The target is a C-type lectin domain-containing protein from Bugula neritina, possibly a single domain of it, with the sequence: MKSAYLISLLLVVFADYCLASQQCSPRVECKPGYLYNPFSTTCLGIVNINQTWNQAKQWCEAAGETMLVFETGDEIFWFNNMRETHGAWKGYRGVAVHLGGMEVAGVWRWFGRIKDPLVVADWQRGQPDLSHQDCLAHWKDHRWHDVHCDDTMYLLTACEYSV

The starting design is a 79-residue minibinder with the sequence: SDEERRREAVEVARRILARLEAGDPDSMAKAEAELEEVRRGGHRLLKHYPALWRRAKSDPELLAKMKYMLQMFIEHALE

Here is the predicted structure of the unmutated complex.
């Protein structure tokens, strides 16, 4: 084959692929109501269910999923951004969401996709503030607060699964 | 109003994304200039993008994720 013909075919293929994707990025289809986090390669959903931290953990696990955890600042950025901007979650903007973190023996750690101590955080000023509040929430101010692990009032369940 | 603020931020995001998609040096400089205005507090809904841009301009994989995020904002912020 002539090299000009081969170069032409490659350019056409790349152009068609890019245009077909609309954003030159692969689209990931999450299950209904879940949004794709490109930084963690997970699908993540907020579920309109108020329950305790442990009940939320068990609910996610019964669905074959886990509670939300964040390994990097980029994953936190994505979540904060989507909570504030994505129309699918606009009804939840004023409501707190369980995160998969708990304080155990003086150390905050994850209980989800990862189980390590927290490496990154987005604590609100003055948080964590009470030794009786050993569970992690993405609070109404879209920052991290410690809450009582038995709290249910306006604390929604949120789950994720890897793609 | 909040809706007016969102519409304005969507228009800013459209301009930034179009310039990043174009990719030529002049377009990239204009995108960077708008992101600097955002960094100075111009558009709260876009407040995280300047720090992401600083890293993404030399990381094609991260730039693709930034473009994905901008597209999701443009498509869904006014729903």

The site combines a helical stretch of the target (including D74, F77, W78, N81, M82, E84 and T85) with strand residues L35 and Y36 and loop residues such as R27, P38, F39 and R93. The binder meets it mainly through helices 3 and 4. All structures and binding effects described here are computed, not measured. Each candidate mutates the template, meaning the best design so far, and every mutation is in the binder.

## Candidate 1: M72Q

M72, in helix 4, rests against target M82. For M72Q, the model expects binding to rise, and this candidate becomes the template. Glutamine keeps the M82 contact and adds hydrogen bonds to target W78 and the Y36 backbone. Its amide probably satisfies polar groups that methionine could only cover. Binder Y68 also gains a hydrogen bond to the target's V28 backbone, and binder R6 and L45 engage target T85.

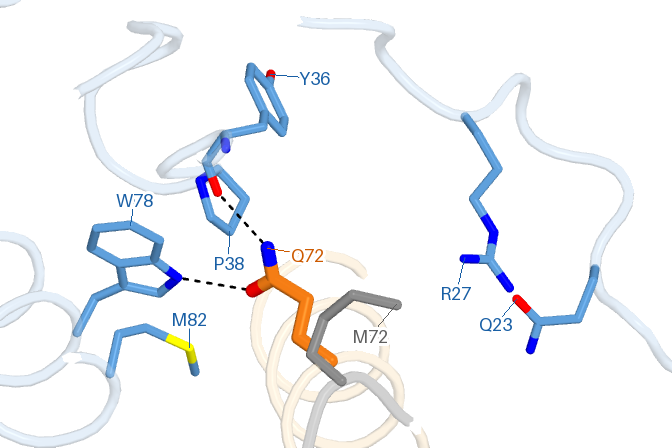
M72Q near target Y36, W78 and M82, with the old side chain in gray, the new one in orange and target residues in blue. Throughout, dashed lines are the polar contacts of just the one model drawn; the discussion ignores those that don't recur across predictions.

## Candidate 2: A22Q, L62E, F73R

A22, in helix 1, has no lasting target contact, while helix 4 residues L62 and F73 lie against target F39 and T85, respectively. Predicted affinity after these mutations stands far below that of the template. The model cannot place the binder reliably, so no new contacts can be read. Replacing hydrophobic interface residues with charged ones is a plausible cause.

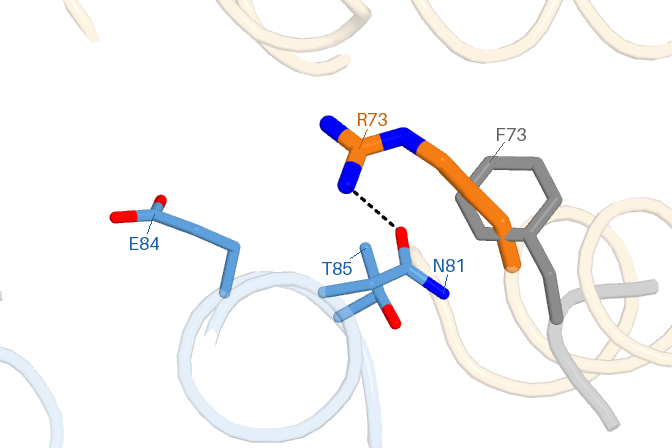
F73R beside target N81, E84 and T85.

## Candidate 3: E8R

E8, in helix 1, makes no persistent contact with the target. E8R represents essentially no change from the template in predicted binding and is not retained. Arginine also stays clear of the target, which probably explains why the charge reversal is tolerated.

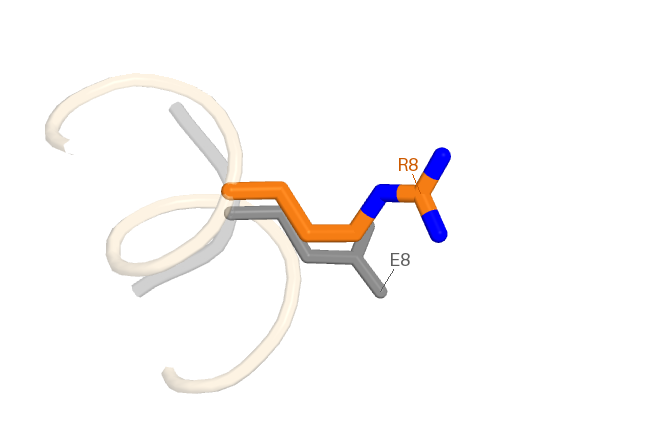
E8R, with no target residue near enough to be drawn.

## Candidate 4: R44G, L52F, L62Y

Loop residue R44 forms a salt bridge with target E84, L52 in helix 3 contacts target F39 and F77, and L62 contacts F39. For this combination, the model expects binding to fall sharply. Glycine gives up the salt bridge, whereas both aromatics keep the leucines' partners and Y62 adds a hydrogen bond to target D74. However, binder Q72 and Y68 lose their hydrogen bonds, suggesting that the extra bulk or the more flexible loop disturbs the seating of helix 4.

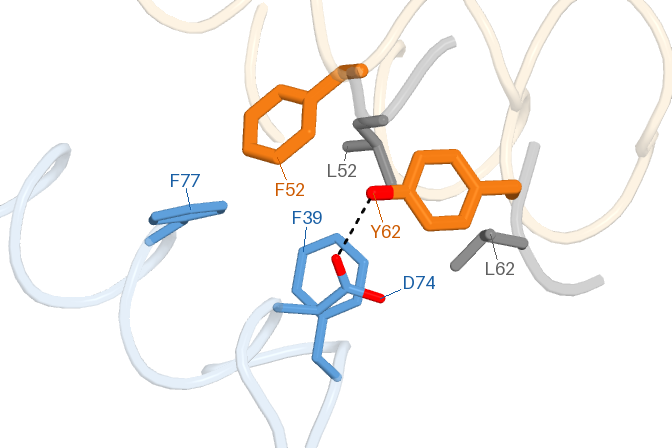
L62Y and L52F with target F39, D74 and F77.

## Candidate 5: D2E, H48Q, Y68V

D2, in helix 1, has no regular partner, and H48, in helix 3, lies against target F77. Y68, in helix 4, contacts target Y36 and P38 and hydrogen-bonds to the V28 backbone. Computed affinity after these mutations stands above that of the template, and all three are carried forward.

E2 forms a salt bridge with target R93, plausibly through its longer reach. Q48 keeps the F77 contact, and V68 keeps Y36 and P38 without the hydrogen bond. Binder R6 now lies against target K90 despite their like charges, while binder R44 and L45 lose their hold on target E84 and T85. The gain cannot be assigned to any one mutation.

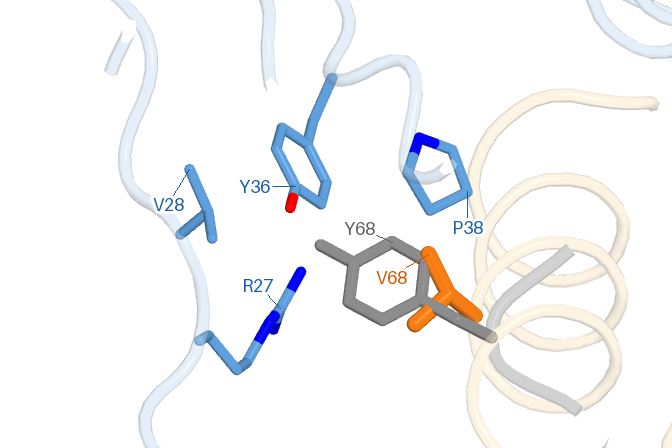
Y68V among target R27, V28, Y36 and P38.

## Candidate 6: K65A, H76D, E79Q

In helix 4, K65 contacts target P38 and F39, and H76 contacts target L35 and H86 while pairing its backbone with that of G87. The terminal E79 touches target A88. The candidate is a large predicted regression from the template. A65 keeps its partners and D76 still meets H86 and G87, but the L35 and A88 contacts disappear, as do those of binder E2 and R6 with target R93 and K90. The shorter side chains at 65 and 76 probably cover less nonpolar surface.

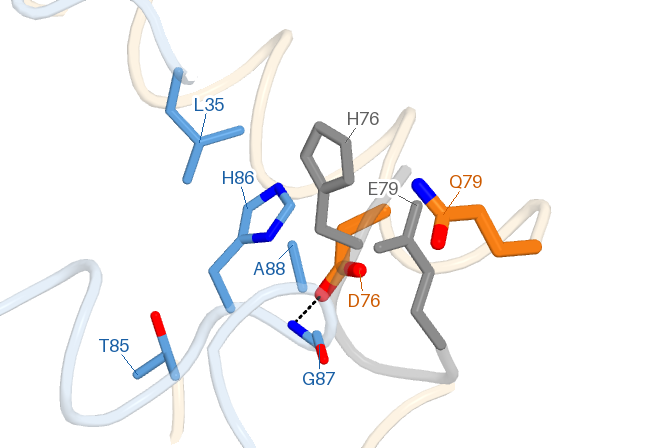
H76D and E79Q near target L35, H86, G87 and A88.

## Candidate 7: L62F, V68T, F73N

Along helix 4, L62 contacts target F39, V68 contacts Y36 and P38, and F73 contacts T85. For these mutations, the model expects binding to drop steeply. The binder adopts a different pose, in which F62 still meets F39, T68 hydrogen-bonds to target S25, and N73 touches L11 and hydrogen-bonds to N81 and T85. These polar contacts apparently fail to replace the original hydrophobic fit.

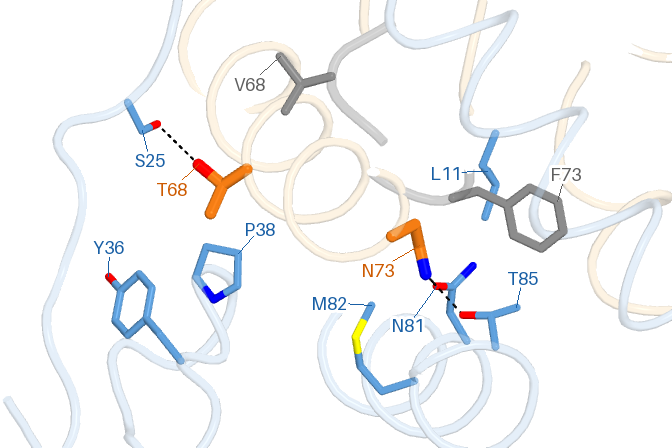
V68T and F73N near target S25, P38, N81 and T85, with the old binder superimposed on the new pose.

## Candidate 8: E2D, L45A, E79R

E2 pairs with target R93, loop residue L45 grazes target E84 and T85, and E79 touches A88. Modelled affinity after these mutations stands below that of the template. D2 loses the salt bridge, A45 only brushes T85, and R79 makes marginal contact with G87 and A88. This is consistent with glutamate's length mattering at position 2, although the accompanying mutations prevent a clean test.

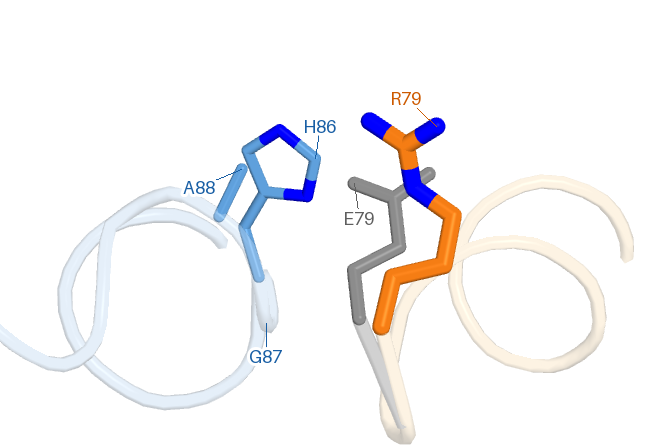
E79R beside target H86, G87 and A88.

## Candidate 9: R39A

Binder R39, in helix 2, does not engage the target steadily. R39A leaves predicted binding about unchanged, and the template stays. Alanine makes no lasting contact either, so this arginine appears dispensable for recognition.

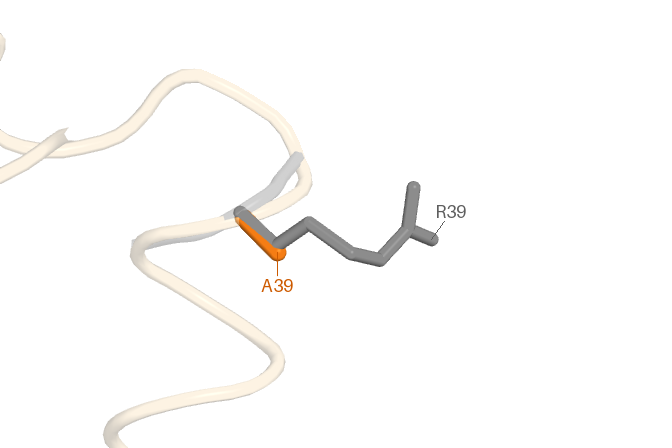
R39A, with no target residue within drawing range.

## Candidate 10: R5A, Q72F, E79D

R5, in helix 1, has no stable partner, Q72 hydrogen-bonds to target Y36 and W78, and E79 touches A88. For this set, the model expects binding to fall substantially. A5 remains unengaged, D79 shifts to target G87, and F72 lies against L35 and Y36 without hydrogen bonds. Binder M69 loses target N81, and binder E75 loses its salt bridge to target R27. A bulky ring in place of the amide is the likeliest cause, though it is not tested alone.

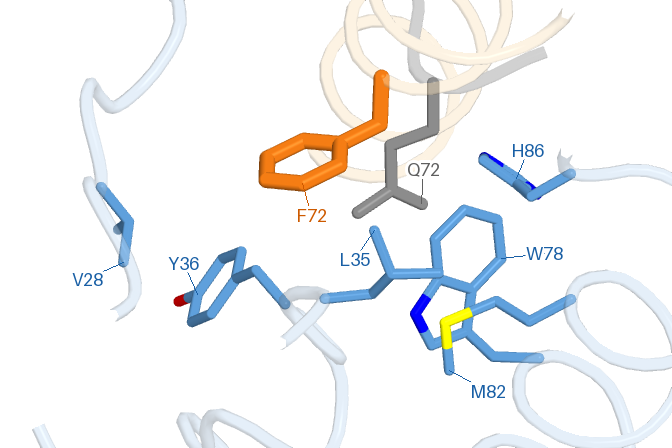
Q72F among target L35, Y36, W78 and M82.

## Candidate 11: Y49A

Y49, in helix 3, only brushes target N81. Predicted affinity after Y49A stands below that of the template. Alanine has no steady partner, and the distant binder residues E2 and R6 lose target R93 and K90. The tyrosine's own contact hardly explains the decline; its ring may instead support the arrangement of the binder's helices.

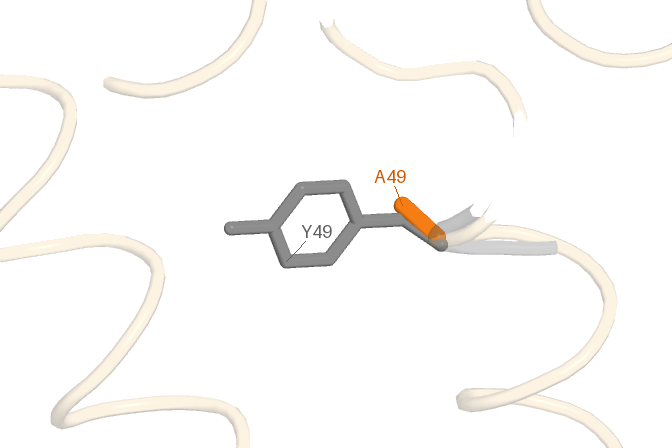
Y49A, with the old binder superimposed on the new pose and no target residue close enough to show.

## Candidate 12: R6Y, L45H, E75Q

R6, in helix 1, hydrogen-bonds to the target's T85 backbone and lies against K90. L45 grazes target E84 and T85, and E75, in helix 4, forms a salt bridge with target R27. Computed binding shows a major regression from the template. The pose shifts: Y6 keeps the hydrogen bond and, with H45, presses against T85, while neutral Q75 scarcely reaches R27. Binder L52 and H76 lose target F77 and L35, respectively. Crowding at T85 and the missing charge pair may both contribute.

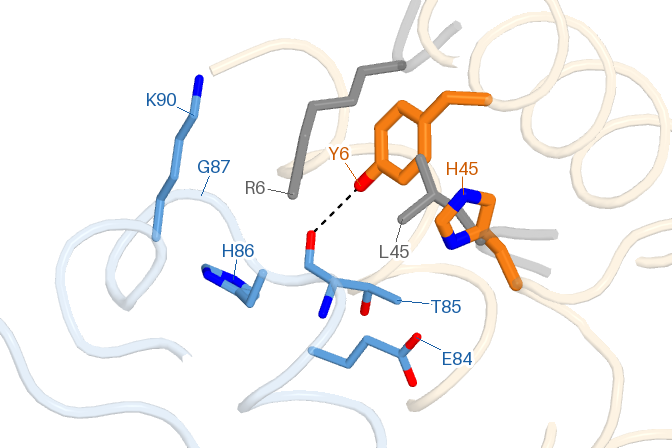
R6Y and L45H near target E84, T85 and K90.

## Candidate 13: E3L, H43T, Y49I

E3 in helix 1 and H43 in a loop lack regular target contacts, and Y49 skims target N81. For these mutations, the model expects binding to fall. None of the new residues engages the target steadily, and the contacts with target R93 and K90 again vanish. The resemblance to Y49A suggests that hydrophobicity alone does not replace the tyrosine.

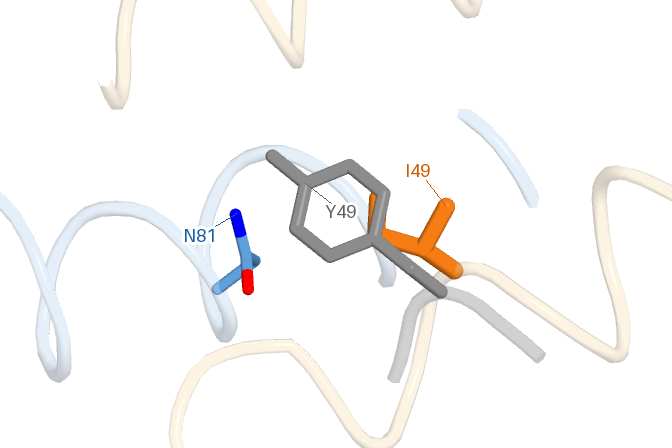
Y49I near target N81.

## Candidate 14: Q72D

Q72 hydrogen-bonds to target W78 and the Y36 backbone. Expected affinity after Q72D stands far below that of the template. Aspartate exchanges those bonds for a salt bridge with target R27. Binder R44 regains target E84, but the R93 and K90 contacts are lost. Aspartate is shorter than glutamine and cannot donate a hydrogen bond, and its charge is probably costly to bury here.

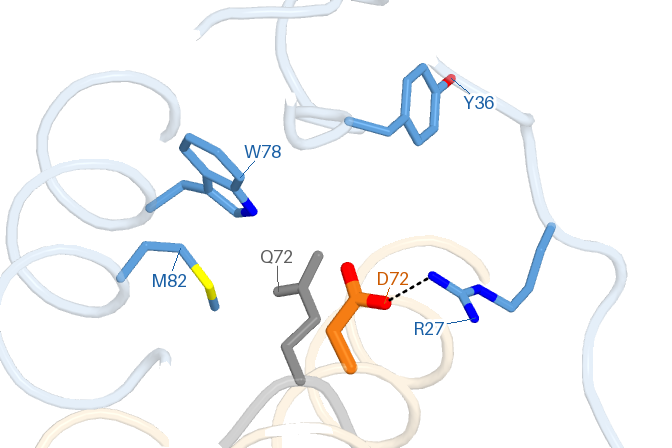
Q72D with target R27, Y36, W78 and M82.

## Candidate 15: G41S, Y49Q, R54E

Loop residue G41 and helix 3 residue R54 have no persistent target partners, while Y49 lightly touches target N81. The candidate is a predicted regression from the template. S41 and E54 remain unengaged, and Q49 merely grazes target F77. Binder R44 pairs with target E84, but binder E2 loses R93 and approaches the like-charged E84. As with the other replacements at 49, an indirect effect on the binder's shape is plausible.

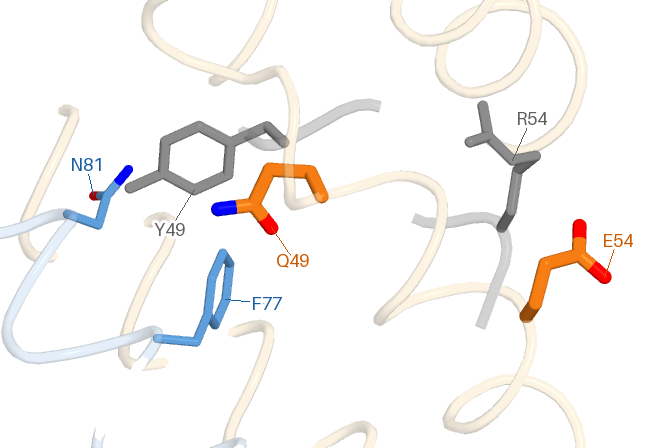
Y49Q and R54E with target F77 and N81.

## The final design

The best design is candidate 5, which carries D2E, H48Q, Y68V and M72Q. Its interface is modelled with confidence, and it is predicted to bind far better than the starting design.

Its sequence is: SEEERRREAVEVARRILARLEAGDPDSMAKAEAELEEVRRGGHRLLKQYPALWRRAKSDPELLAKMKVMLQQFIEHALE

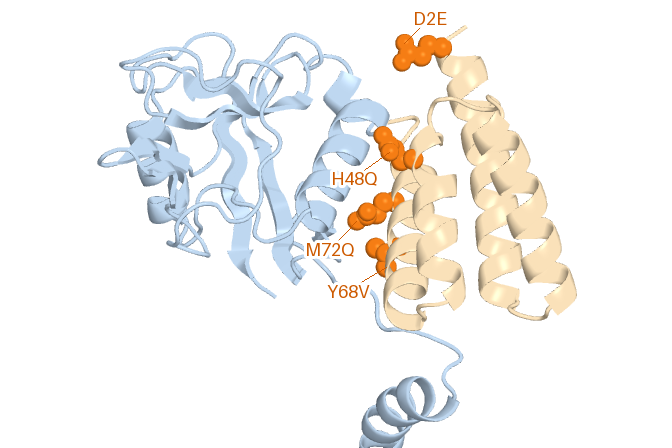
The final complex, with the target in pale blue, the binder in pale orange and side chains that differ from the start as orange spheres.

The predictions favor a largely hydrophobic binder face, with L52, L62, V68, M69 and F73 covering target Y36, P38, F39, F77, W78 and T85. Binder Q48, K65 and H76 extend this cover over target F77, P38 and L35. Within that face, the clearest preference is for a neutral amide at position 72 that reaches target W78 and the Y36 backbone. Around it, the favored design pairs binder E2, K47, R55 and E75 with target R93, E84, D74 and R27, respectively.

The predictions argue against aspartate at 72 and against removing Y49, despite its slight contact. Less certainly, because these mutations come only in groups, they disfavor an aromatic at 72, charge or added bulk at 62, polar residues at 73, shortening H76 and neutralizing E75. A new hydrogen bond or salt bridge appears to offer little when it comes at the cost of the existing fit.